Designing a minibinder against an acyl carrier protein

The target is an acyl carrier protein from Actinomycetes: MNKTDVVAVIIEELGARGCHLSGADLESDLIGAGMNSVNLVRVLSSLENRFDIEFDSSGFFTRPVTIARLEAEITSRVG

The starting binder is: MSEEEERIREIIEAFIRFFNKIFSEFGDLVEEGEDKEDLLEIIRDLDRFGQKFLNALKRSRPSPETEREIRRAFKKRIDRWYEEVERKFRR

Folding the sequences together gives this model.
Amino acid sequence: MNKTDVVAVIIEELGARGCHLSGADLESDLIGAGMNSVNLVRVLSSLENRFDIEFDSSGFFTRPVTIARLEAEITSRVG
Amino acid sequence: MSEEEERIREIIEAFIRFFNKIFSEFGDLVEEGEDKEDLLEIIRDLDRFGQKFLNALKRSRPSPETEREIRRAFKKRIDRWYEEVERKFRR
């Protein structure tokens, strides 16, 4: 699965939780763009299940969560 | 302060900050009349996510007192959320 496909899946999962972003928003801080913390956790859980991966939780909250960050973390952990 | 101690502090502070936001947001969801089954599913997701954080934190070897305090605070929040849902939807 290429990076464009990963980004598309992330955008789909965000949209399922009411956060409607596009490829132009790759560096937007998801919390700052209006996503609440509960829905962010649910998106992360859905992505882990869909890609069969586990995000590193230890330092996760020390930096903004963005689509670009999620894509990079997913890509590095898939397969 | 060593780099390892500073990293542990940053992780703990970020966890506390994030879960305080979640606590406030969850309270709003309960008051807004969100469906009981959706609320329970949310609690399960938050519990699972927090457990992964606590397991990762343990690998950084925090003091036993710090680890116990954080685990107790987290469990207390989870237990309170379940109690709030059960109280709200009891008939």

Every structure and every change in binding described here is a prediction, with nothing measured.

What happens when the binder takes the swaps I11W, I42T and K52R? Ile11, in helix 1, packs against target Ser58. In helix 2, Ile42 contacts target Val38 and Arg42, while Lys52 forms a salt bridge with target Glu48 and rests against Glu54.

Result: The modelled interface improves, and this design becomes the reference, the base for further swaps. Trp11 lies against target Thr62, and Thr42 hydrogen-bonds to target Arg42. Arg52 bridges both target glutamates and bonds to the backbone of Phe55, plausibly because its broad charged tip can serve several partners. The three swaps share the credit.

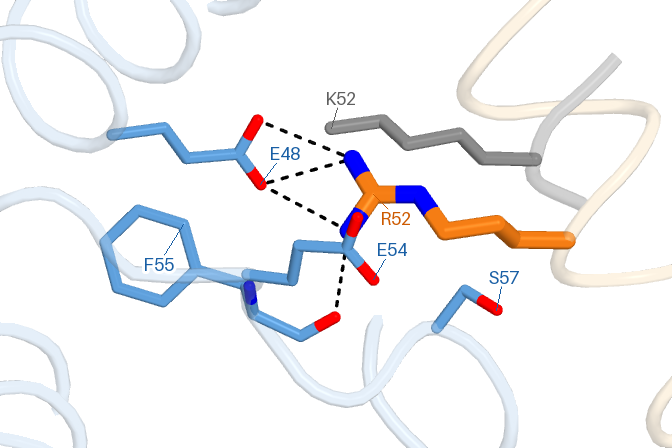
K52R beside target Glu48, Glu54, Phe55 and Ser57, with the old side chain gray, the new one orange and target residues blue. Throughout, dashed lines are the polar contacts of just the one model drawn; the text counts only contacts that most of the models share.

How do E10K and A14M fare in helix 1? Glu10 only grazes target Thr62, and Ala14 sits against target Phe61 and Thr62.

Result: Predicted binding is about the same, so the reference stays. Lys10 has no lasting contact, and Met14 finds the same partners as alanine, suggesting that extra length adds little.

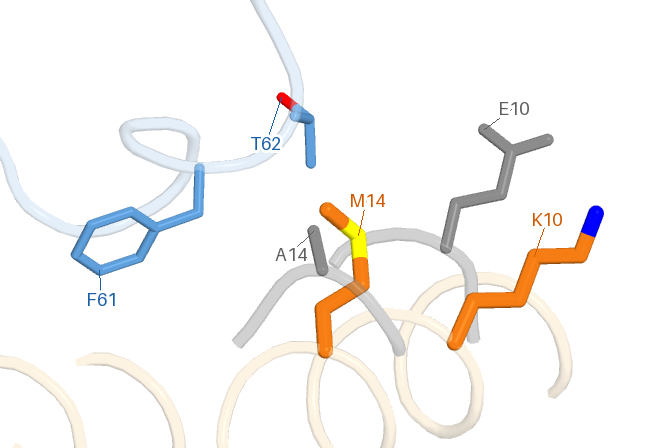
A14M and E10K with target Phe61 and Thr62.

What about E10R, I22V and R52K? Glu10 brushes target Thr62, Ile22 in helix 1 contacts target Ser37, and Arg52 pairs with target Glu48 and Glu54.

Result: The modelled interaction hardly changes, and the reference stands. Arg10 and Val22 keep their predecessors' contacts, while Lys52 retains only the bridge to target Glu48. One salt bridge may be enough here.

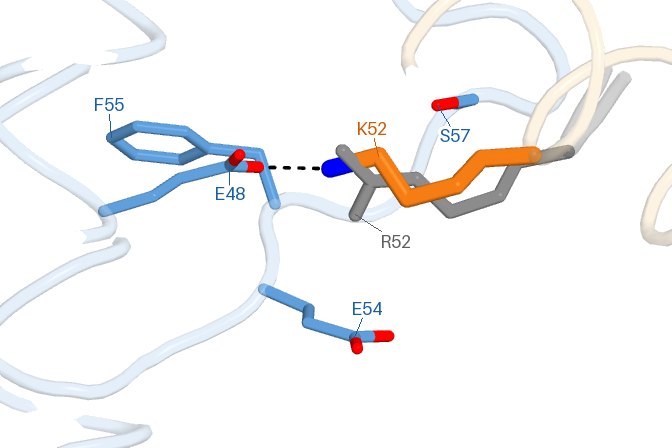
R52K with target Glu48, Glu54, Phe55 and Ser57.

Suppose I22V comes with R52F instead? The residues replaced are again Ile22, on target Ser37, and Arg52, on the two target glutamates.

Result: This design is predicted to bind more weakly and is dropped. It cannot be placed reliably on the target, so its contacts are unknown. Since Val22 was just tolerated, suspicion falls on the lost charge at 52.

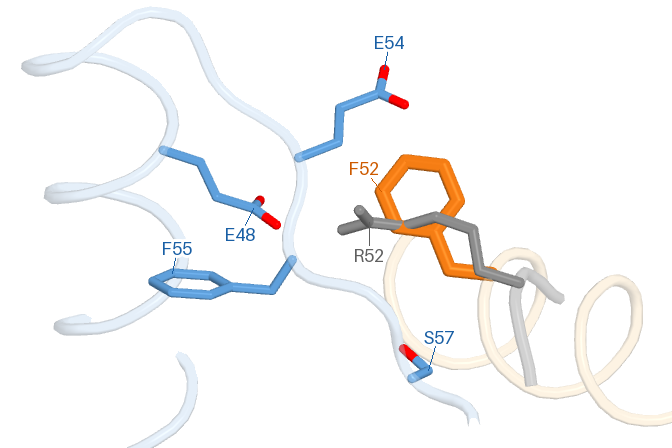
R52F with target Glu48, Glu54, Phe55 and Ser57.

What do D45Q and L46I do in helix 2? Asp45 touches and hydrogen-bonds to target Ser45, and Leu46 packs against target Val41.

Result: The modelled interaction gets stronger, and both swaps enter the reference. Yet Gln45 loses the hydrogen bond while still touching target Ser45, and Ile46 scarcely reaches target Val41. The contacts do not explain the gain, though removing a negative charge near target Glu48 might contribute.

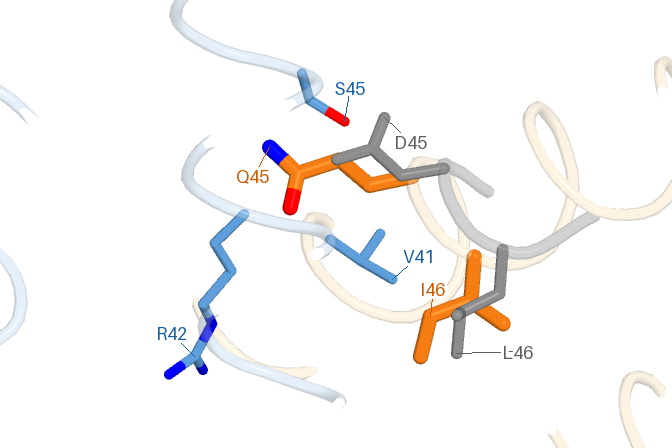
D45Q and L46I with target Val41, Arg42 and Ser45.

Where do F18Y, R52Y and R59N lead? Phe18, in helix 1, nestles among target Ser37, Leu40, Val41 and Phe61. Arg52 holds its two salt bridges, and Arg59 in helix 2 has no regular partner.

Result: The modelled interface deteriorates sharply, and the design is discarded. Tyr18 loses target Leu40 and Val41, Tyr52 trades its salt bridges for a hydrogen bond to target Glu48 and contact with Phe55, and Asn59 stays free. A hydroxyl in a greasy patch and a missing charge could both be costly.

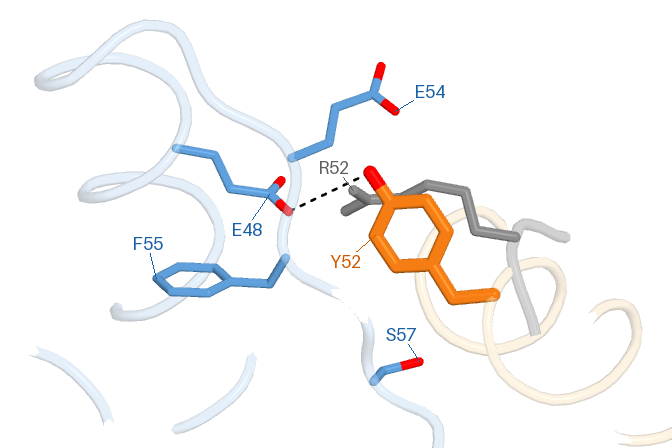
R52Y with target Glu48, Glu54, Phe55 and Ser57.

And W11L with R52H? Trp11 now covers target Ser58 and Gly59, and Arg52 engages both target glutamates.

Result: The pair is expected to hurt and is not kept. Leu11 only skims target Ser58, while His52 hydrogen-bonds to target Glu54 but makes no salt bridge. Histidine, shorter and mostly neutral, is probably a poor substitute for arginine.

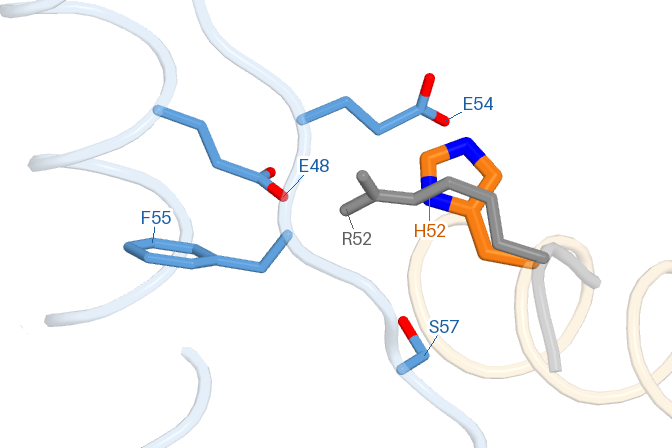
R52H with target Glu48, Glu54, Phe55 and Ser57.

What follows from R9A, Q45E and E67Q? Gln45 rests on target Ser45, while Arg9 in helix 1 and Glu67 in helix 3 make no steady contact.

Result: The modelled interaction gets weaker, leaving the reference in place. Glu45 still touches target Ser45 and the other two remain free, so the contacts offer no explanation. The restored negative charge is one possibility.

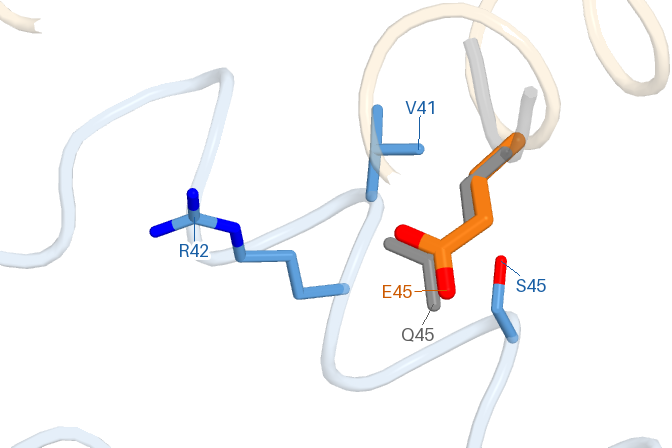
Q45E with target Val41, Arg42 and Ser45.

How does the binder respond to F15M, I22V and F53L? Phe15 in helix 1 has no consistent partner, Ile22 contacts target Ser37 and Val38, and Phe53 in helix 2 just brushes target Ser57.

Result: It is predicted to bind more tightly, and all three swaps join the reference. Val22 keeps the same neighbours, Met15 reaches target Phe61, and Leu53 packs against target Phe60 and Phe61. Binder Phe18 also gains target Phe60, and Trp11 bonds to the backbone of target Ser58. Slimmer side chains may let the target's rings settle between the helices.

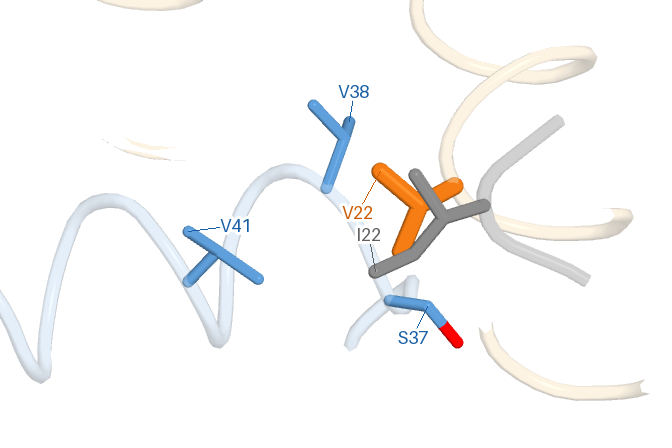
I22V with target Ser37, Val38 and Val41.

What comes of A14S, E34K and Q45Y? Ala14 touches target Phe61, the loop residue Glu34 forms a salt bridge with target Arg42, and Gln45 meets target Ser45.

Result: The modelled interface deteriorates, so none is adopted. Ser14 keeps its contact, and Tyr45 spreads over target Val41, Leu44, Ser45 and Glu48, hydrogen-bonding to the last. However, Lys34 loses its bridge, as does binder Arg48 with both target glutamates. The added packing may not repay those lost charge pairs.

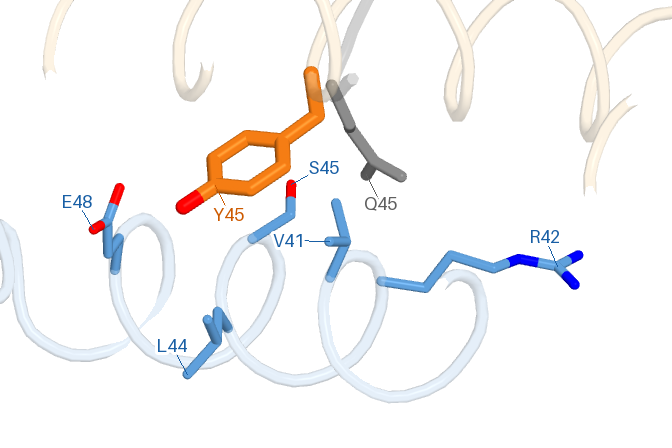
Q45Y with target Val41, Arg42, Leu44, Ser45 and Glu48.

What if the swaps are L29F and R52M? Leu29, in helix 1, lies on target Val38, and Arg52 bridges target Glu48 and Glu54.

Result: Far weaker binding is predicted, and the reference holds. Phe29 contacts target Asn36, Val38 and Arg42, but Met52 is left with a backbone hydrogen bond to target Ser57. Length without charge seems insufficient at 52, although Phe29 may share the blame.

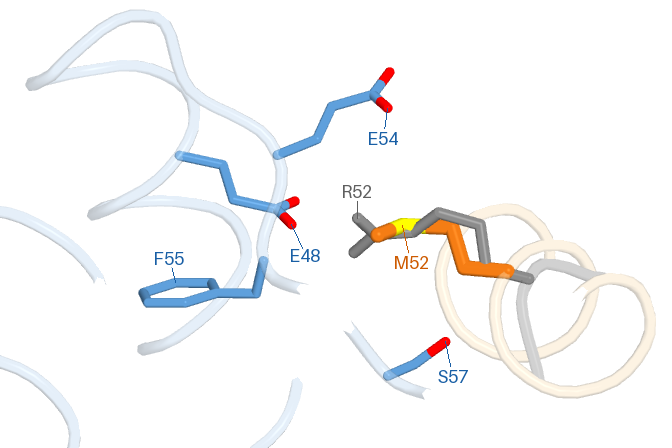
R52M with target Glu48, Glu54, Phe55 and Ser57.

How do F18L, V22D and E25Y play out in helix 1? Phe18 contacts target Ser37, Val41, Phe60 and Phe61, and Val22 touches target Ser37 and Val38. Glu25 lies by target Asn36 and hydrogen-bonds to the backbone of Ser37 and Val38.

Result: The modelled interaction gets much weaker, and the design is set aside. The binder shifts, with Leu18 grazing target Ile31 and Ser37, Asp22 bonding to target Ser37, and Tyr25 disengaged. Two anchors have probably gone together: a large ring, and a carboxylate suited to the exposed backbone amides at the start of a target helix.

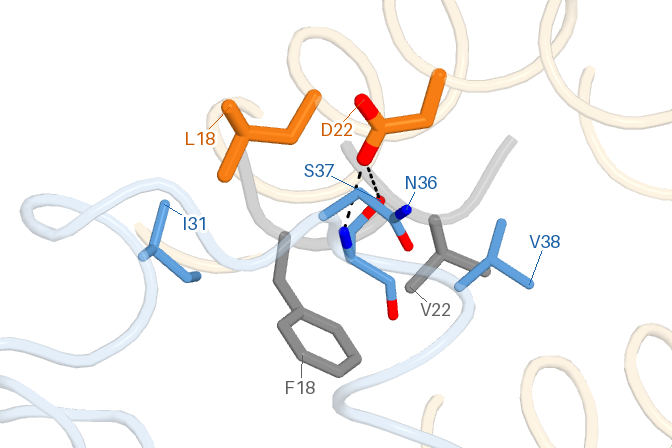
F18L and V22D with target Ile31, Asn36, Ser37 and Val38, the old binder overlaid on the new pose.

What is the effect of K21L, L29Y and Q45E? Lys21 in helix 1 lightly touches target Ile31 and Ser37, Leu29 contacts target Val38, and Gln45 contacts target Ser45.

Result: These swaps are expected to hurt and are left behind. Leu21 packs more fully, Tyr29 adds a hydrogen bond to target Arg17, and Glu45 forms a salt bridge with target Arg42. But binder Trp11 and Met15 both lose target Phe61, which may outweigh those gains.

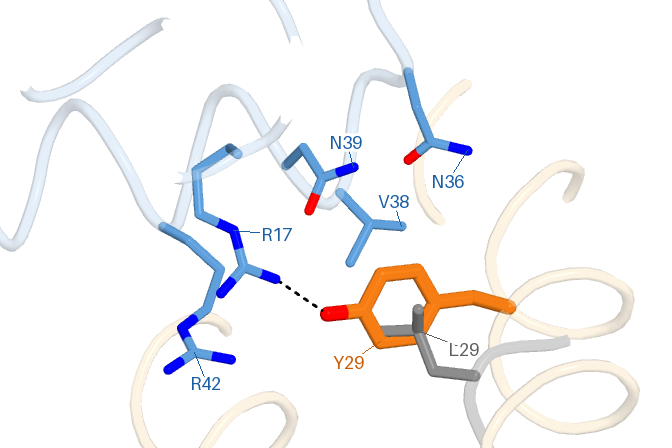
L29Y with target Arg17, Asn36, Val38, Asn39 and Arg42.

What happens with M15Q, F18Y and E25Y? Met15 and Phe18 both pack against target Phe61, and Glu25 bonds to the backbone of target Ser37 and Val38.

Result: The modelled interface deteriorates greatly, and the reference is retained. Gln15 makes only glancing contacts. Tyr18 bonds to the backbone of target Ser37 but loses Val41 and Phe60, and Tyr25 keeps its neighbours without the hydrogen bonds. Polar groups in the oily core and the lost carboxylate are both plausible causes.

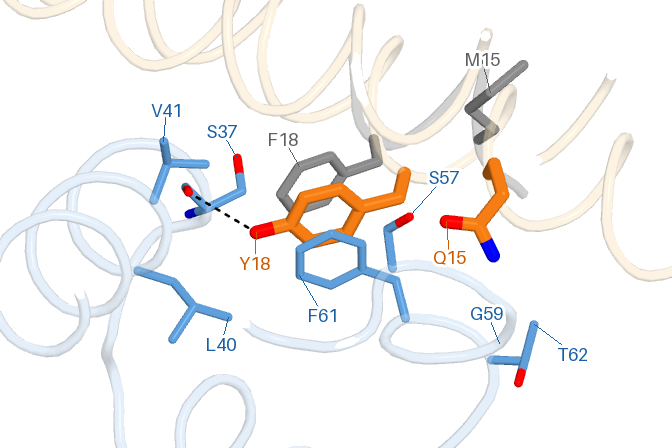
F18Y and M15Q with target Ser37, Leu40, Val41 and Phe61.

What does I12H do alone? Ile12, in helix 1, has no lasting contact with the target.

Result: The design is predicted to bind more weakly and is not kept. His12 has no target partner either, but binder Arg48 loses its bridges to target Glu48 and Glu54. The effect looks indirect, perhaps through packing within the binder.

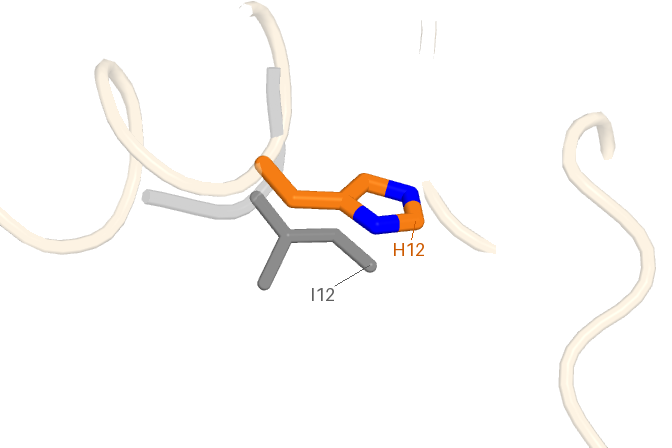
I12H, with no target residue close enough to draw.

And P64E alone? Pro64 sits in a binder loop, without steady target contact.

Result: The swap is expected to help and becomes part of the reference. Glu64 does not engage the target either, so the contacts leave the gain unexplained.

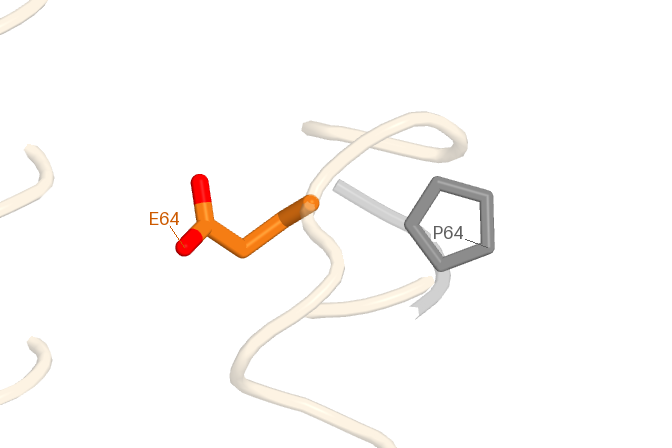
P64E, with the old binder overlaid on the new pose and no target residue near enough to draw.

How do Q51R and A56P fare in helix 2? Gln51 has no regular partner, while Ala56 fits against target Ser57 and Ser58.

Result: The modelled interaction gets far weaker, so both are dropped. Neither new residue holds a target contact. Proline lacks the backbone hydrogen that a helix needs and probably distorts this stretch.

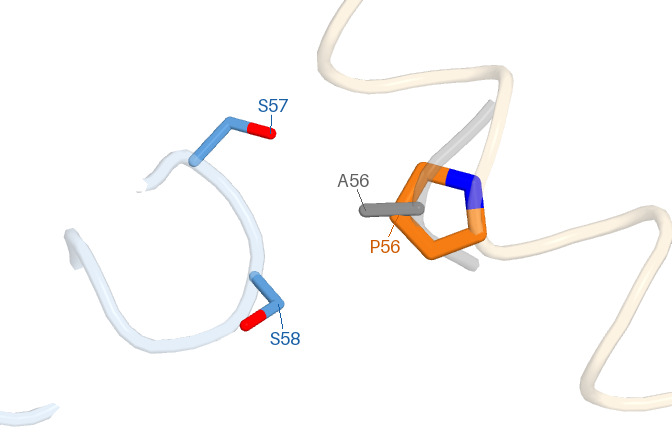
A56P with target Ser57 and Ser58.

The best design overall carries I11W, F15M, I22V, I42T, D45Q, L46I, K52R, F53L and P64E. It has a confidently modelled interface and is predicted to bind far more tightly than the start.

Its sequence is: MSEEEERIREWIEAMIRFFNKVFSEFGDLVEEGEDKEDLLETIRQIDRFGQRLLNALKRSRPSEETEREIRRAFKKRIDRWYEEVERKFRR

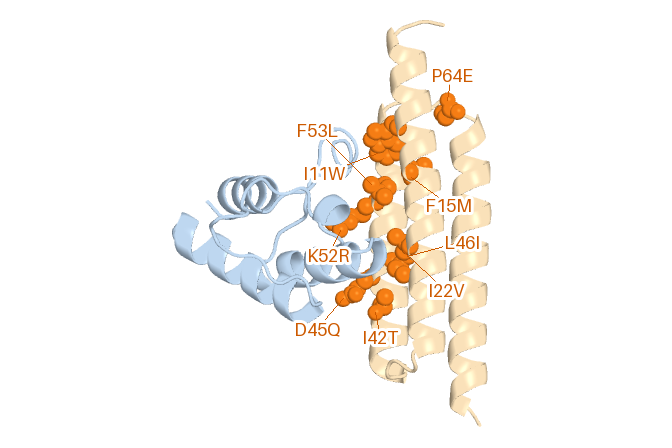
The final complex, with the target pale blue, the binder pale orange and side chains that differ from the start as orange spheres.

What, then, does this target want? The predictions favor a nonpolar core over target Val41, Leu44, Phe60 and Phe61, built from binder Phe18, Phe49, Met15 and Leu53. Beside it, bulky Trp11 and small Ala56 meet target Ser58. At one edge, they favor binder Glu25 against the backbone of target Ser37 and Val38, with Glu34 and Thr42 facing target Arg42. At the other, they favor a positive residue at 52, arginine or possibly lysine, for target Glu48 and Glu54, with neutral glutamine at 45.

They weigh against uncharged residues at 52, tyrosine or leucine at 18, tyrosine at 25, glutamate or tyrosine at 45, proline at 56 and histidine at 12. Most of these were tried alongside other swaps, so the individual preferences remain inferences.